# Side-chain replacements in a minibinder against bacterial tRNA(adenine(34)) deaminase

The target is bacterial tRNA(adenine(34)) deaminase: MDEYDARLMERALGAARSAMQNGENPIGCILAVDGQVVAIGETRVARGGPACHGENSMIECLGHRIWSLASNAVLYSTLEPCLMCIGACVNAGITQIYYGMGAVDGGVYALNAINAGLTNKLIAHGPTAHFQVVKLFQEYLTISRNEGGIQYARSLLAFHGTKED

The starting design is a 66-residue minibinder: SQEEREKAIDRLMELQKEIMENIGAAGKWNLAKGLFFMLLLKMSDEDLKKLEEKNKKKLEIIKKAN

Predicted starting complex, target first:
């Protein structure tokens, strides 16, 4: 597994802030190869529907290119990828994930079972930026009027035993 | 027993659905449920028990936040 690079997580946090500025939950990701960002994703669920997670959309946008990148790529996500996005990573051949904060609907718990069927294991490490991600969700709750997004953010902070403010 | 295992899987499917509904992610459940079922089929009885207890606690916390 490539060594954790906090600067790459900062890029993912930047994408999360961009998502929040567009009316989404503050969730973002990047894909890096040899320490260089090759793709950026931000959540678009409010605008595009339930499949429009940053990870999933980023992989789709890379298209055929993902096959030459994935085995050397590291995904940095501000929030633990859900089961859908774990599946997308597996299909893409991505083998390394860092995530900033655990999620109520996170999929990392499933990796032992998934990896039993894989030649190339998918390895995830986190949380690596818990308090930074908490602050983004707290900020989101002060500005959002999206009821579904607010419900998610409250559930997430409550799960971590964290104040909304 | 196989019957106890099948009942535990059924309870976990319903529990996960309820969690997803309570966090405003019902649409994601429709996309994820097949994968979740396949994962449960691969889990040991001990891991199924641990997951059930974990997810019951998650749901309780989420319902209080709503």
């Amino acid at each position: 597994m490539d060594e954790y690079d906090a600067r790459l997580m900062e890029r993912a946090l930047g994408a999360a802030r961009s998502a929040m500025q567009n009316g989404e939950n503050p969730i973002g990701c990047i894909l890096a190869v040899d320490g260089q960002v090759v793709a950026i994703g931000e959540t678009r669920v409010a605008r595009g529907g339930p499949a429009c997670h940053g990870e999933n959309s980023m992989i789709e946008c890379l298209g055929h290119r993902i096959w030459s990148l994935a085995s050397n790529a590291v995904l940095y996500s501000t929030l633990e990828p859900c089961l859908m996005c774990i599946g997308a990573c597996v299909n893409a051949g991505i083998t390394q994930i860092y995530y900033g904060m655990g999620a109520v609907d996170g999929g990392v718990y499933a990796l032992n079972a998934i990896n039993a069927g894989l030649t190339n294991k998918l390895i995830a490490h986190g949380p690596t930026a818990h308090f930074q991600v908490v602050k983004l969700f707290q900020e989101y709750l002060t500005i959002s009027r999206n009821e579904g997004g607010i419900q998610y953010a409250r559930s997430l902070l409550a799960f971590h035993g964290t104040k909304e403010d | 027993s196989q019957e106890e295992r099948e009942k535990a899987i059924d309870r976990l499917m319903e529990l996960q659905k309820e969690i997803m509904e309570n966090i405003g992610a019902a649409g994601k459940w429709n996309l994820a449920k097949g994968l979740f079922f396949m994962l449960l089929l691969k889990m040991s009885d001990e891991d199924l028990k641990k997951l059930e207890e974990k997810n019951k606690k998650k749901l309780e916390i989420i319902k209080k936040a709503n």

The site combines target helices, which contribute Leu83, Met84, Tyr109, Ala110, Ile114 and several residues from Gln151 to Phe159, with loops carrying Pro50, His53, Cys82, Val104 and Asp105. All three binder helices touch this surface. Nothing here is measured in a lab: the structures and the effect of each replacement are computed predictions. Each mutant is made from, and compared with, the current lead, meaning the best design so far.

## Lys28 to Arg

Replacing Lys28 with Arg in binder helix 2 sends computed binding down. The lysine lies against target Pro50 and His53 and forms a salt bridge with Asp105. The mutant cannot be placed reliably on the target, so there are no new contacts to inspect. Since arginine keeps the positive charge, its longer reach and broader tip may be the problem. The starting design stays in front.

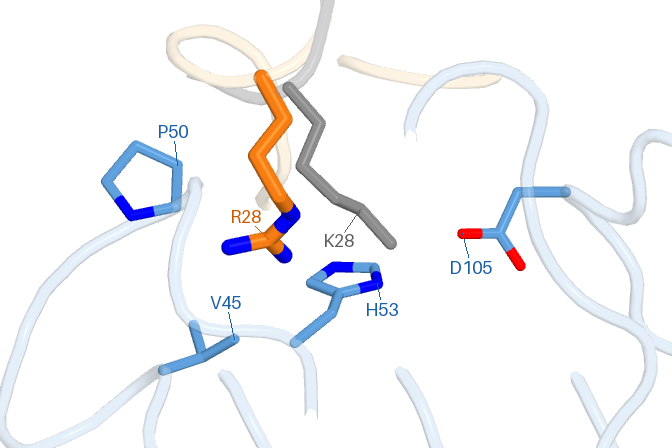
Lys28 to Arg, laid onto the earlier pose, with the old side chain gray, the new one orange, and target Val45, Pro50, His53 and Asp105 blue. In every panel, a dashed line is a polar contact in that particular model; some don't hold up in repeat predictions, and the text doesn't count them.

## Ile62 to Val

Ile62 to Val, in helix 3, gives a predicted gain. Valine is one carbon smaller but touches the same target residues, Val104 and Ser155. Elsewhere, binder Glu21 gains a backbone hydrogen bond to target Gln151, while binder Lys58 stops packing against Val104. The smaller side chain may let the helices settle differently against the site. This mutant becomes the current lead.

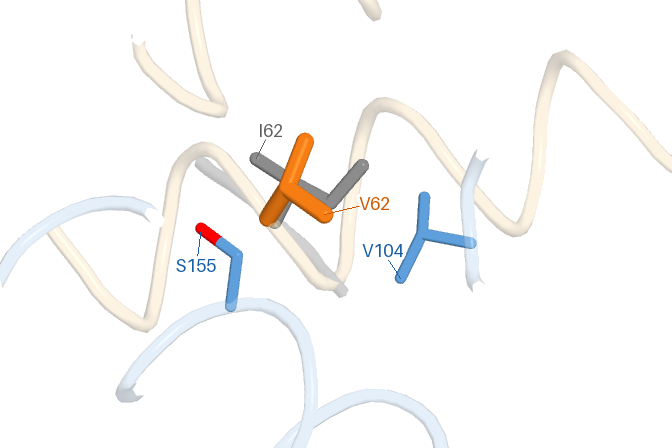
Ile62 to Val beside target Val104 and Ser155.

## Ile61 to Trp

With Ile61 to Trp, computed binding goes down sharply. The isoleucine, also on helix 3, rests on target Ala158, and the tryptophan version yields no trustworthy complex. Contact with something as small as alanine implies a close approach to the target helix, which probably leaves too little room for an indole ring. Ile61 stays.

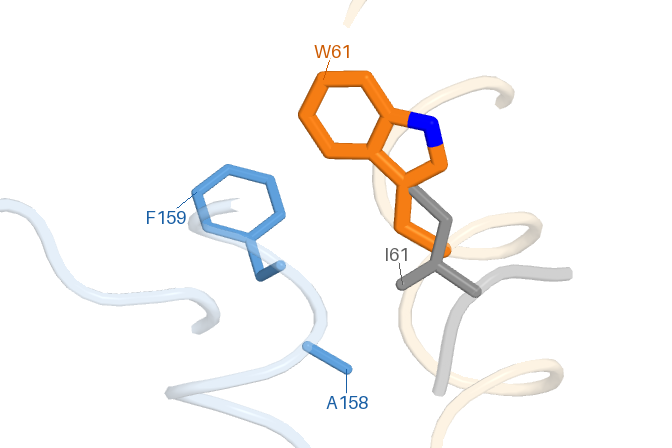
Ile61 to Trp with target Ala158 and Phe159.

## Ala32 to Glu

Computed binding goes up when Ala32, in helix 2, changes to Glu. Alanine only grazes target Leu83, whereas glutamate lies against Leu83 and Met84 and hydrogen-bonds to the Met84 backbone. It seems to fill unused space, with its methylene groups against hydrophobic side chains and its carboxylate available to a backbone NH. Glu32 is carried forward with Val62.

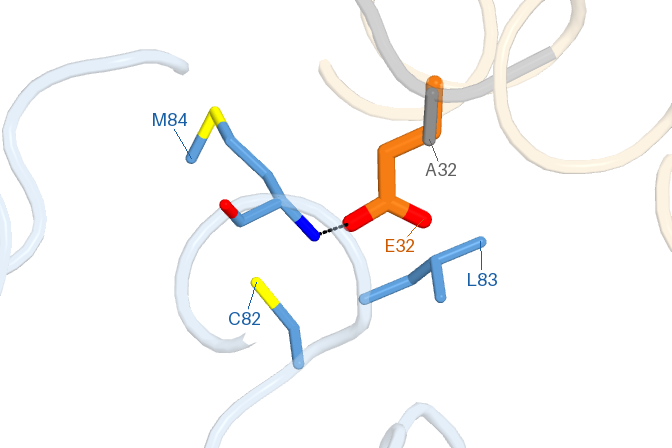
Ala32 to Glu next to target Cys82, Leu83 and Met84.

## Lys28 to Gln

Changing Lys28 to Gln brings a predicted gain. In the current lead, the lysine touches target His53 and Cys82 and pairs with the charge of Asp105. Glutamine keeps the Cys82 contact and trades the salt bridge for hydrogen bonds to both His53 and Asp105. An amide can both donate and accept, which may suit these loops better than lysine or arginine, whose charged ends only donate. Gln28 joins the lead.

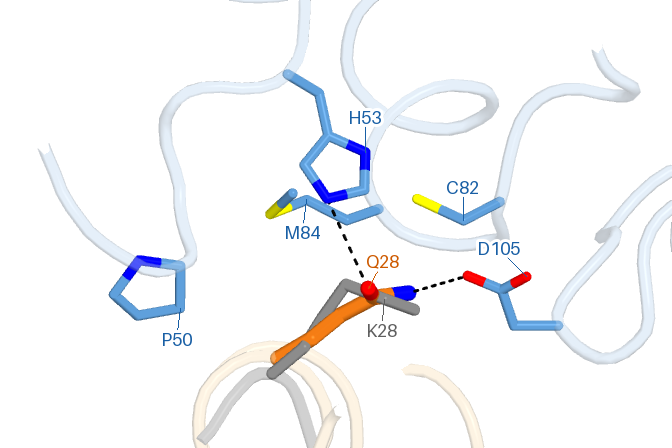
Lys28 to Gln among target Pro50, His53, Cys82, Met84 and Asp105.

## Lys58 to Glu

Lys58 to Glu is a predicted loss. From helix 3, the lysine hydrogen-bonds to the backbone of target Val104 and lies along Val104 and Phe159. Glutamate retains only the Phe159 contact. Either the missing contacts or a negative charge near a backbone carbonyl could be responsible, and this mutant alone cannot separate the two. The lead keeps Lys58.

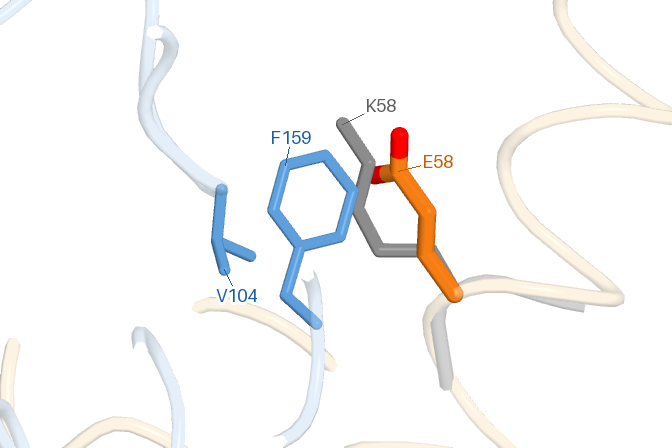
Lys58 to Glu near target Val104 and Phe159.

## Phe36 to Ile

A large predicted loss follows from Phe36 to Ile in helix 2. Both side chains touch target Leu83, but the surrounding interface shifts. Binder Gln28 loses its contacts with target His53 and Cys82, and binder Glu21 loses its bond to target Gln151, although binder Leu39 and Ile61 pick up some packing. The flat ring may set how helix 2 sits in a way a branched side chain cannot. Phe36 is retained.

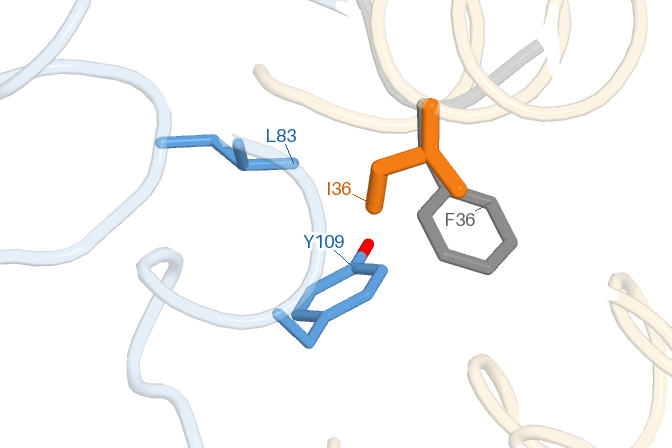
Phe36 to Ile with target Leu83 and Tyr109.

## Ile61 to Lys

Ile61 to Lys takes computed binding a long way down. The side chain's contact moves from target Ala158 to Phe159. Binder Asn66 loses a hydrogen bond to target Ser155, while binder Asn22 gains one through its backbone and binder Ala65 meets target Arg154. Those exchanges do not obviously explain so large a drop. Taken with the tryptophan result, it suggests a preference for a compact hydrophobic residue, and Ile61 remains.

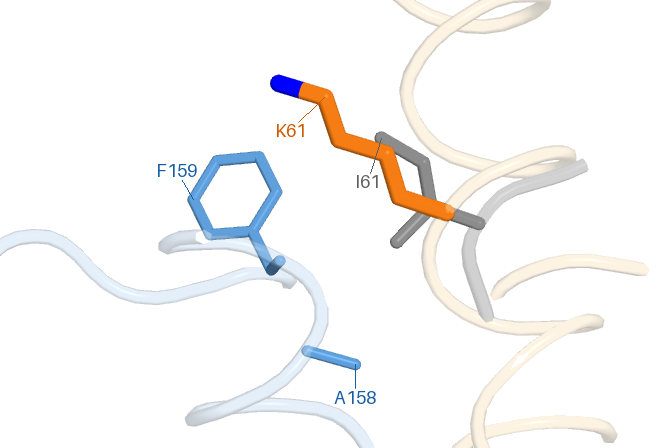
Ile61 to Lys alongside target Ala158 and Phe159.

## Met20 to Tyr

Swapping Met20 to Tyr in helix 1 leaves computed binding about the same. Either residue leans on target Asp105, so the position appears to have room for a ring. Binder Gln28 loses its contact with target Cys82 and its hydrogen bond to Asp105, a reminder that a modelled contact can disappear without a visible cost. The current lead keeps methionine.

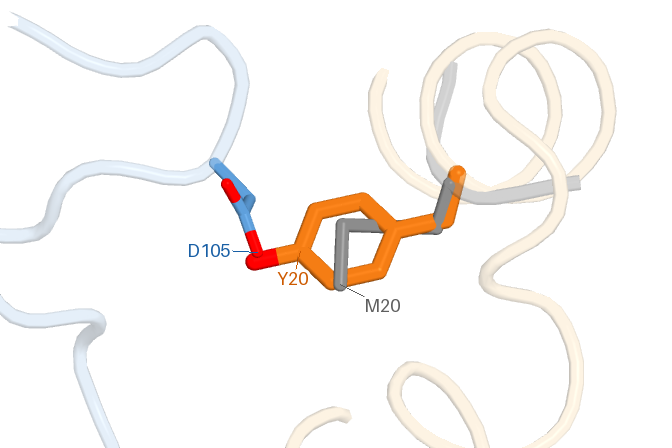
Met20 to Tyr beside target Asp105.

## Leu39 to Tyr

Computed binding goes down steeply with Leu39 to Tyr. In the current lead, this helix 2 leucine sits against target Tyr109 and Ala110. With tyrosine, the prediction fails to settle on a bound arrangement. A long, rigid ring ending in a hydroxyl is probably hard to accommodate against that target helix, and the replacement is dropped.

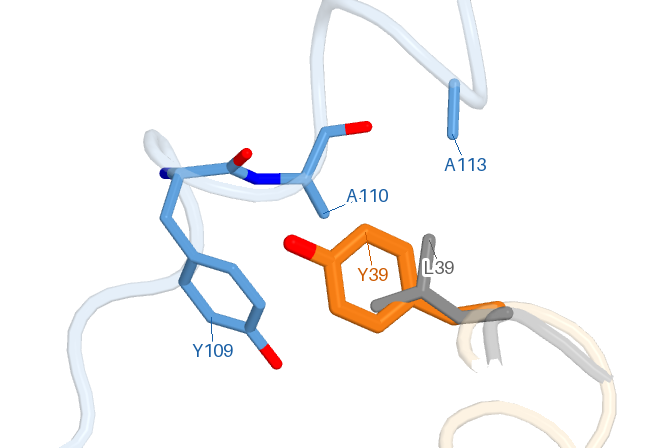
Leu39 to Tyr, overlaid on the earlier pose, with target Tyr109, Ala110 and Ala113.

## Glu32 to Gly

Glu32 to Gly produces a predicted loss. Glutamate covers target Leu83 and Met84, while glycine makes no consistent contact. Binder Leu39 gains a contact with Leu83, and binder Gln28 loses those with target Cys82 and Asp105. The same Gln28 contacts vanish harmlessly in the Met20 mutant, so the likelier causes are the missing side chain and glycine's poor helix propensity. Glu32 stays.

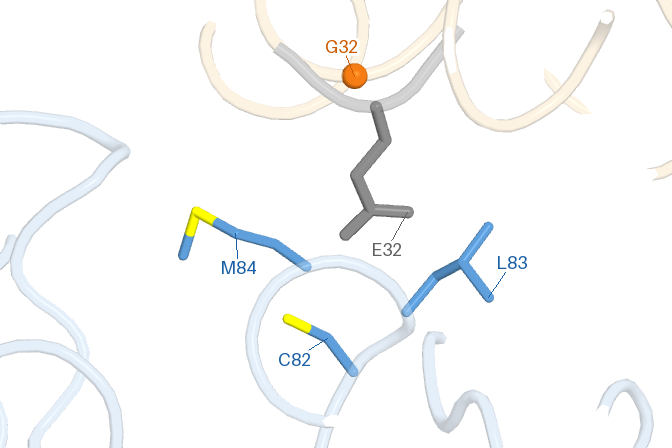
Glu32 to Gly near target Cys82, Leu83 and Met84.

## Leu39 to Val

With Leu39 to Val, computed binding goes up. Leucine touches target Tyr109 and Ala110, whereas valine touches Ala110 and Ile114. Valine is generally less favorable in a helix, so the benefit probably comes from fit: a shorter hydrophobic group may nest more comfortably against the target. Val39 is carried forward with Gln28, Glu32 and Val62.

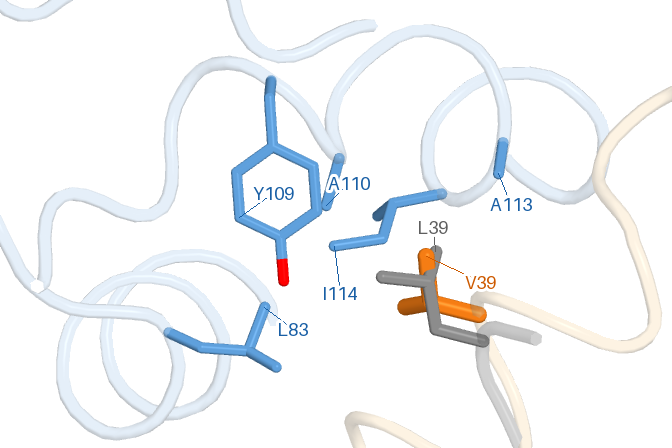
Leu39 to Val among target Leu83, Tyr109, Ala110, Ala113 and Ile114.

## Phe36 to Asp

Phe36 to Asp causes a large predicted loss. The ring spans target Leu83 and Tyr109 in the current lead, and the aspartate mutant has no dependable placement. Aspartate would remove that broad nonpolar contact and put a charge where it is likely costly to shed water. Since hydrophobic isoleucine also fares badly, size and shape seem to matter as well as polarity. Phe36 is kept.

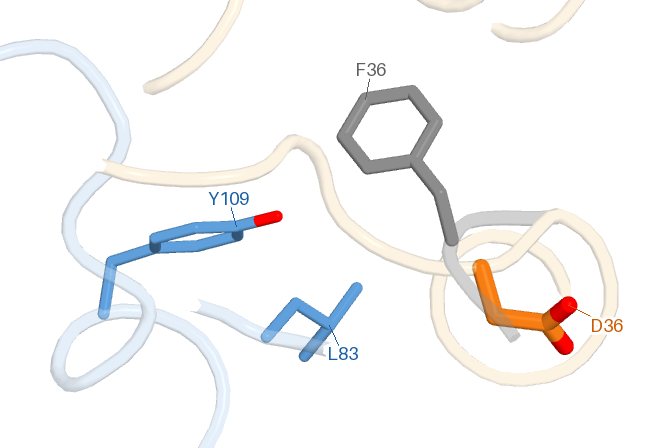
Phe36 to Asp, superimposed on the earlier pose, with target Leu83 and Tyr109.

## Leu35 to Ile

Computed binding holds steady for Leu35 to Ile. Both isomers reach from helix 2 to target Leu83, suggesting that this hydrophobic contact is insensitive to where the side chain branches. The current lead continues with leucine.

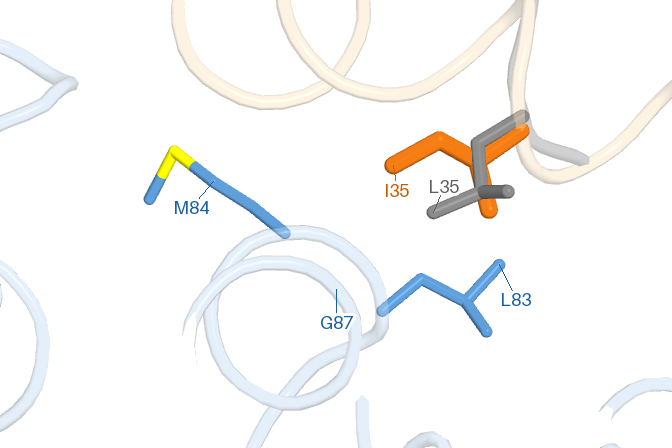
Leu35 to Ile next to target Leu83, Met84 and Gly87.

## Lys50 to Glu

Lys50 to Glu makes no appreciable difference to predicted binding. Neither residue at this helix 3 position keeps up a contact with the target. That probably explains why the charge reversal is tolerated here while the same replacement is costly at binder position 58. It is not carried forward.

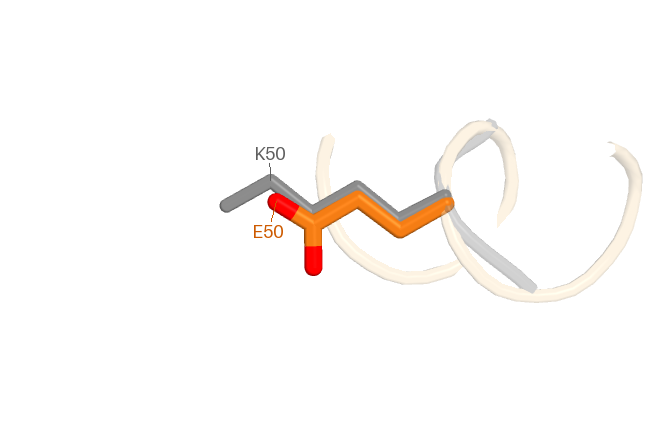
Lys50 to Glu, with no target residue close enough to draw.

## Lys58 to Thr

After Lys58 to Thr, computed binding is essentially unchanged. Threonine still touches target Phe159 but gives up the packing and backbone hydrogen bond with Val104, and binder Val62 loses its Val104 contact too. Glutamate at position 58 forfeits the same lysine contacts and fares worse, which points to its negative charge as the likelier cause of that loss. Lys58 remains in the lead.

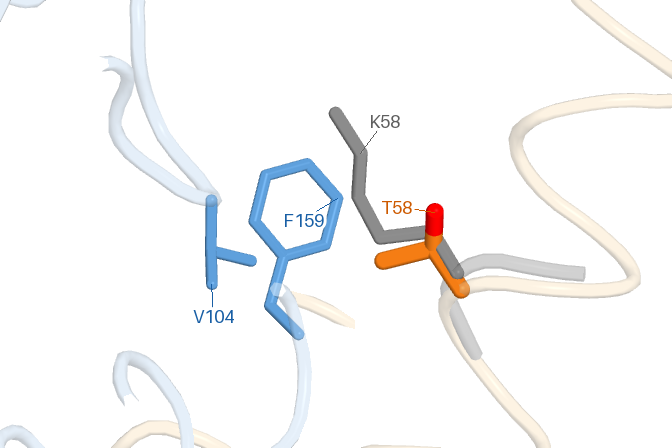
Lys58 to Thr with target Val104 and Phe159.

## Val39 to Phe

Val39 to Phe drives computed binding far down. Valine fits against target Ala110 and Ile114, but no convincing complex emerges with phenylalanine. This ring lacks tyrosine's hydroxyl and is still poorly tolerated, so bulk looks like the shared problem. The current lead keeps valine.

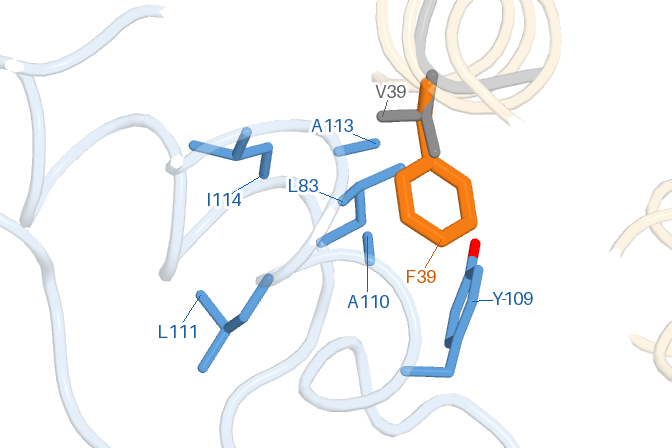
Val39 to Phe, laid onto the earlier pose, among target residues including Tyr109, Ala110, Ala113 and Ile114.

## Asn22 to Val

Changing Asn22 to Val in helix 1 is neutral for predicted binding. Both versions hydrogen-bond to target Gln151 through the binder backbone. Such a bond can survive a change of side chain as long as the main chain stays put, which seems to be the case here. Asn22 is retained.

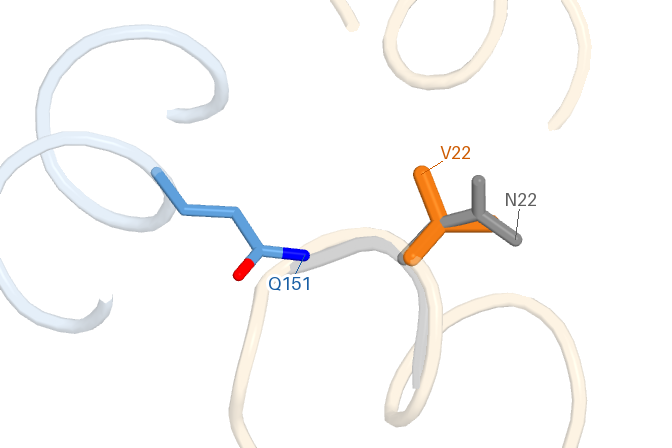
Asn22 to Val beside target Gln151.

## Val39 to Trp

The result of Val39 to Trp is a large predicted loss. Where valine meets target Ala110 and Ile114, tryptophan leaves the binder without a reliable position on the target. Tyrosine and phenylalanine behave likewise, and valine outperforms leucine, all consistent with a tight space that favors a small hydrophobic group. Val39 stays.

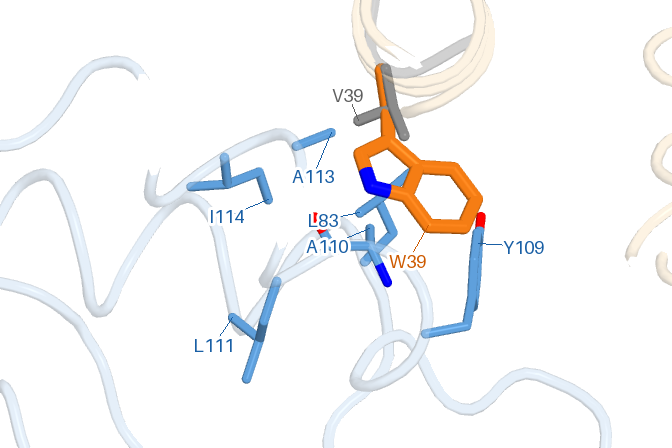
Val39 to Trp, overlaid on the earlier pose, among target residues including Leu83, Tyr109, Ala110 and Ile114.

## The resulting design and what the target favors

The best design overall is: SQEEREKAIDRLMELQKEIMENIGAAGQWNLEKGLFFMVLLKMSDEDLKKLEEKNKKKLEIVKKAN

It combines Lys28 to Gln, Ala32 to Glu, Leu39 to Val and Ile62 to Val. Its computed binding is far better than that of the starting design, and its interface is predicted with confidence.

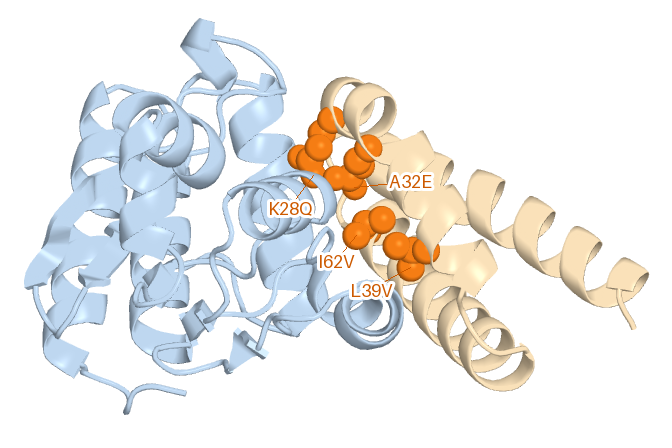
The whole final complex, with the target pale blue, the binder pale orange and the side chains that differ from the start shown as orange spheres.

The predictions favor a binder whose helix 2 presents a carefully sized hydrophobic face. Position 36 does best with phenylalanine across target Leu83 and Tyr109, position 35 takes leucine or isoleucine, and position 39 prefers a small valine against target Ala110 and Ile114. Earlier in that helix, polar side chains are favored: glutamine at 28 to link target His53 and Asp105, and glutamate at 32 to reach target Met84 and its backbone.

On helix 3, the predictions favor compact hydrophobic residues, with isoleucine at 61 against target Ala158 and valine at 62 against target Val104 and Ser155. Binder positions 20, 22 and 50 each tolerate the one alternative tried, and 58 accepts threonine as well as lysine. Binder Ile23, Leu31, Lys42 and Leu51 also sit in the modelled interface, but no mutant tests their preferences.

The replacements to avoid, on these predictions, are aromatic rings at 39, tryptophan or lysine at 61, and isoleucine or aspartate at 36, all of which bring large losses in computed binding. Arginine at 28, glycine at 32 and glutamate at 58 are also disfavored, though less severely.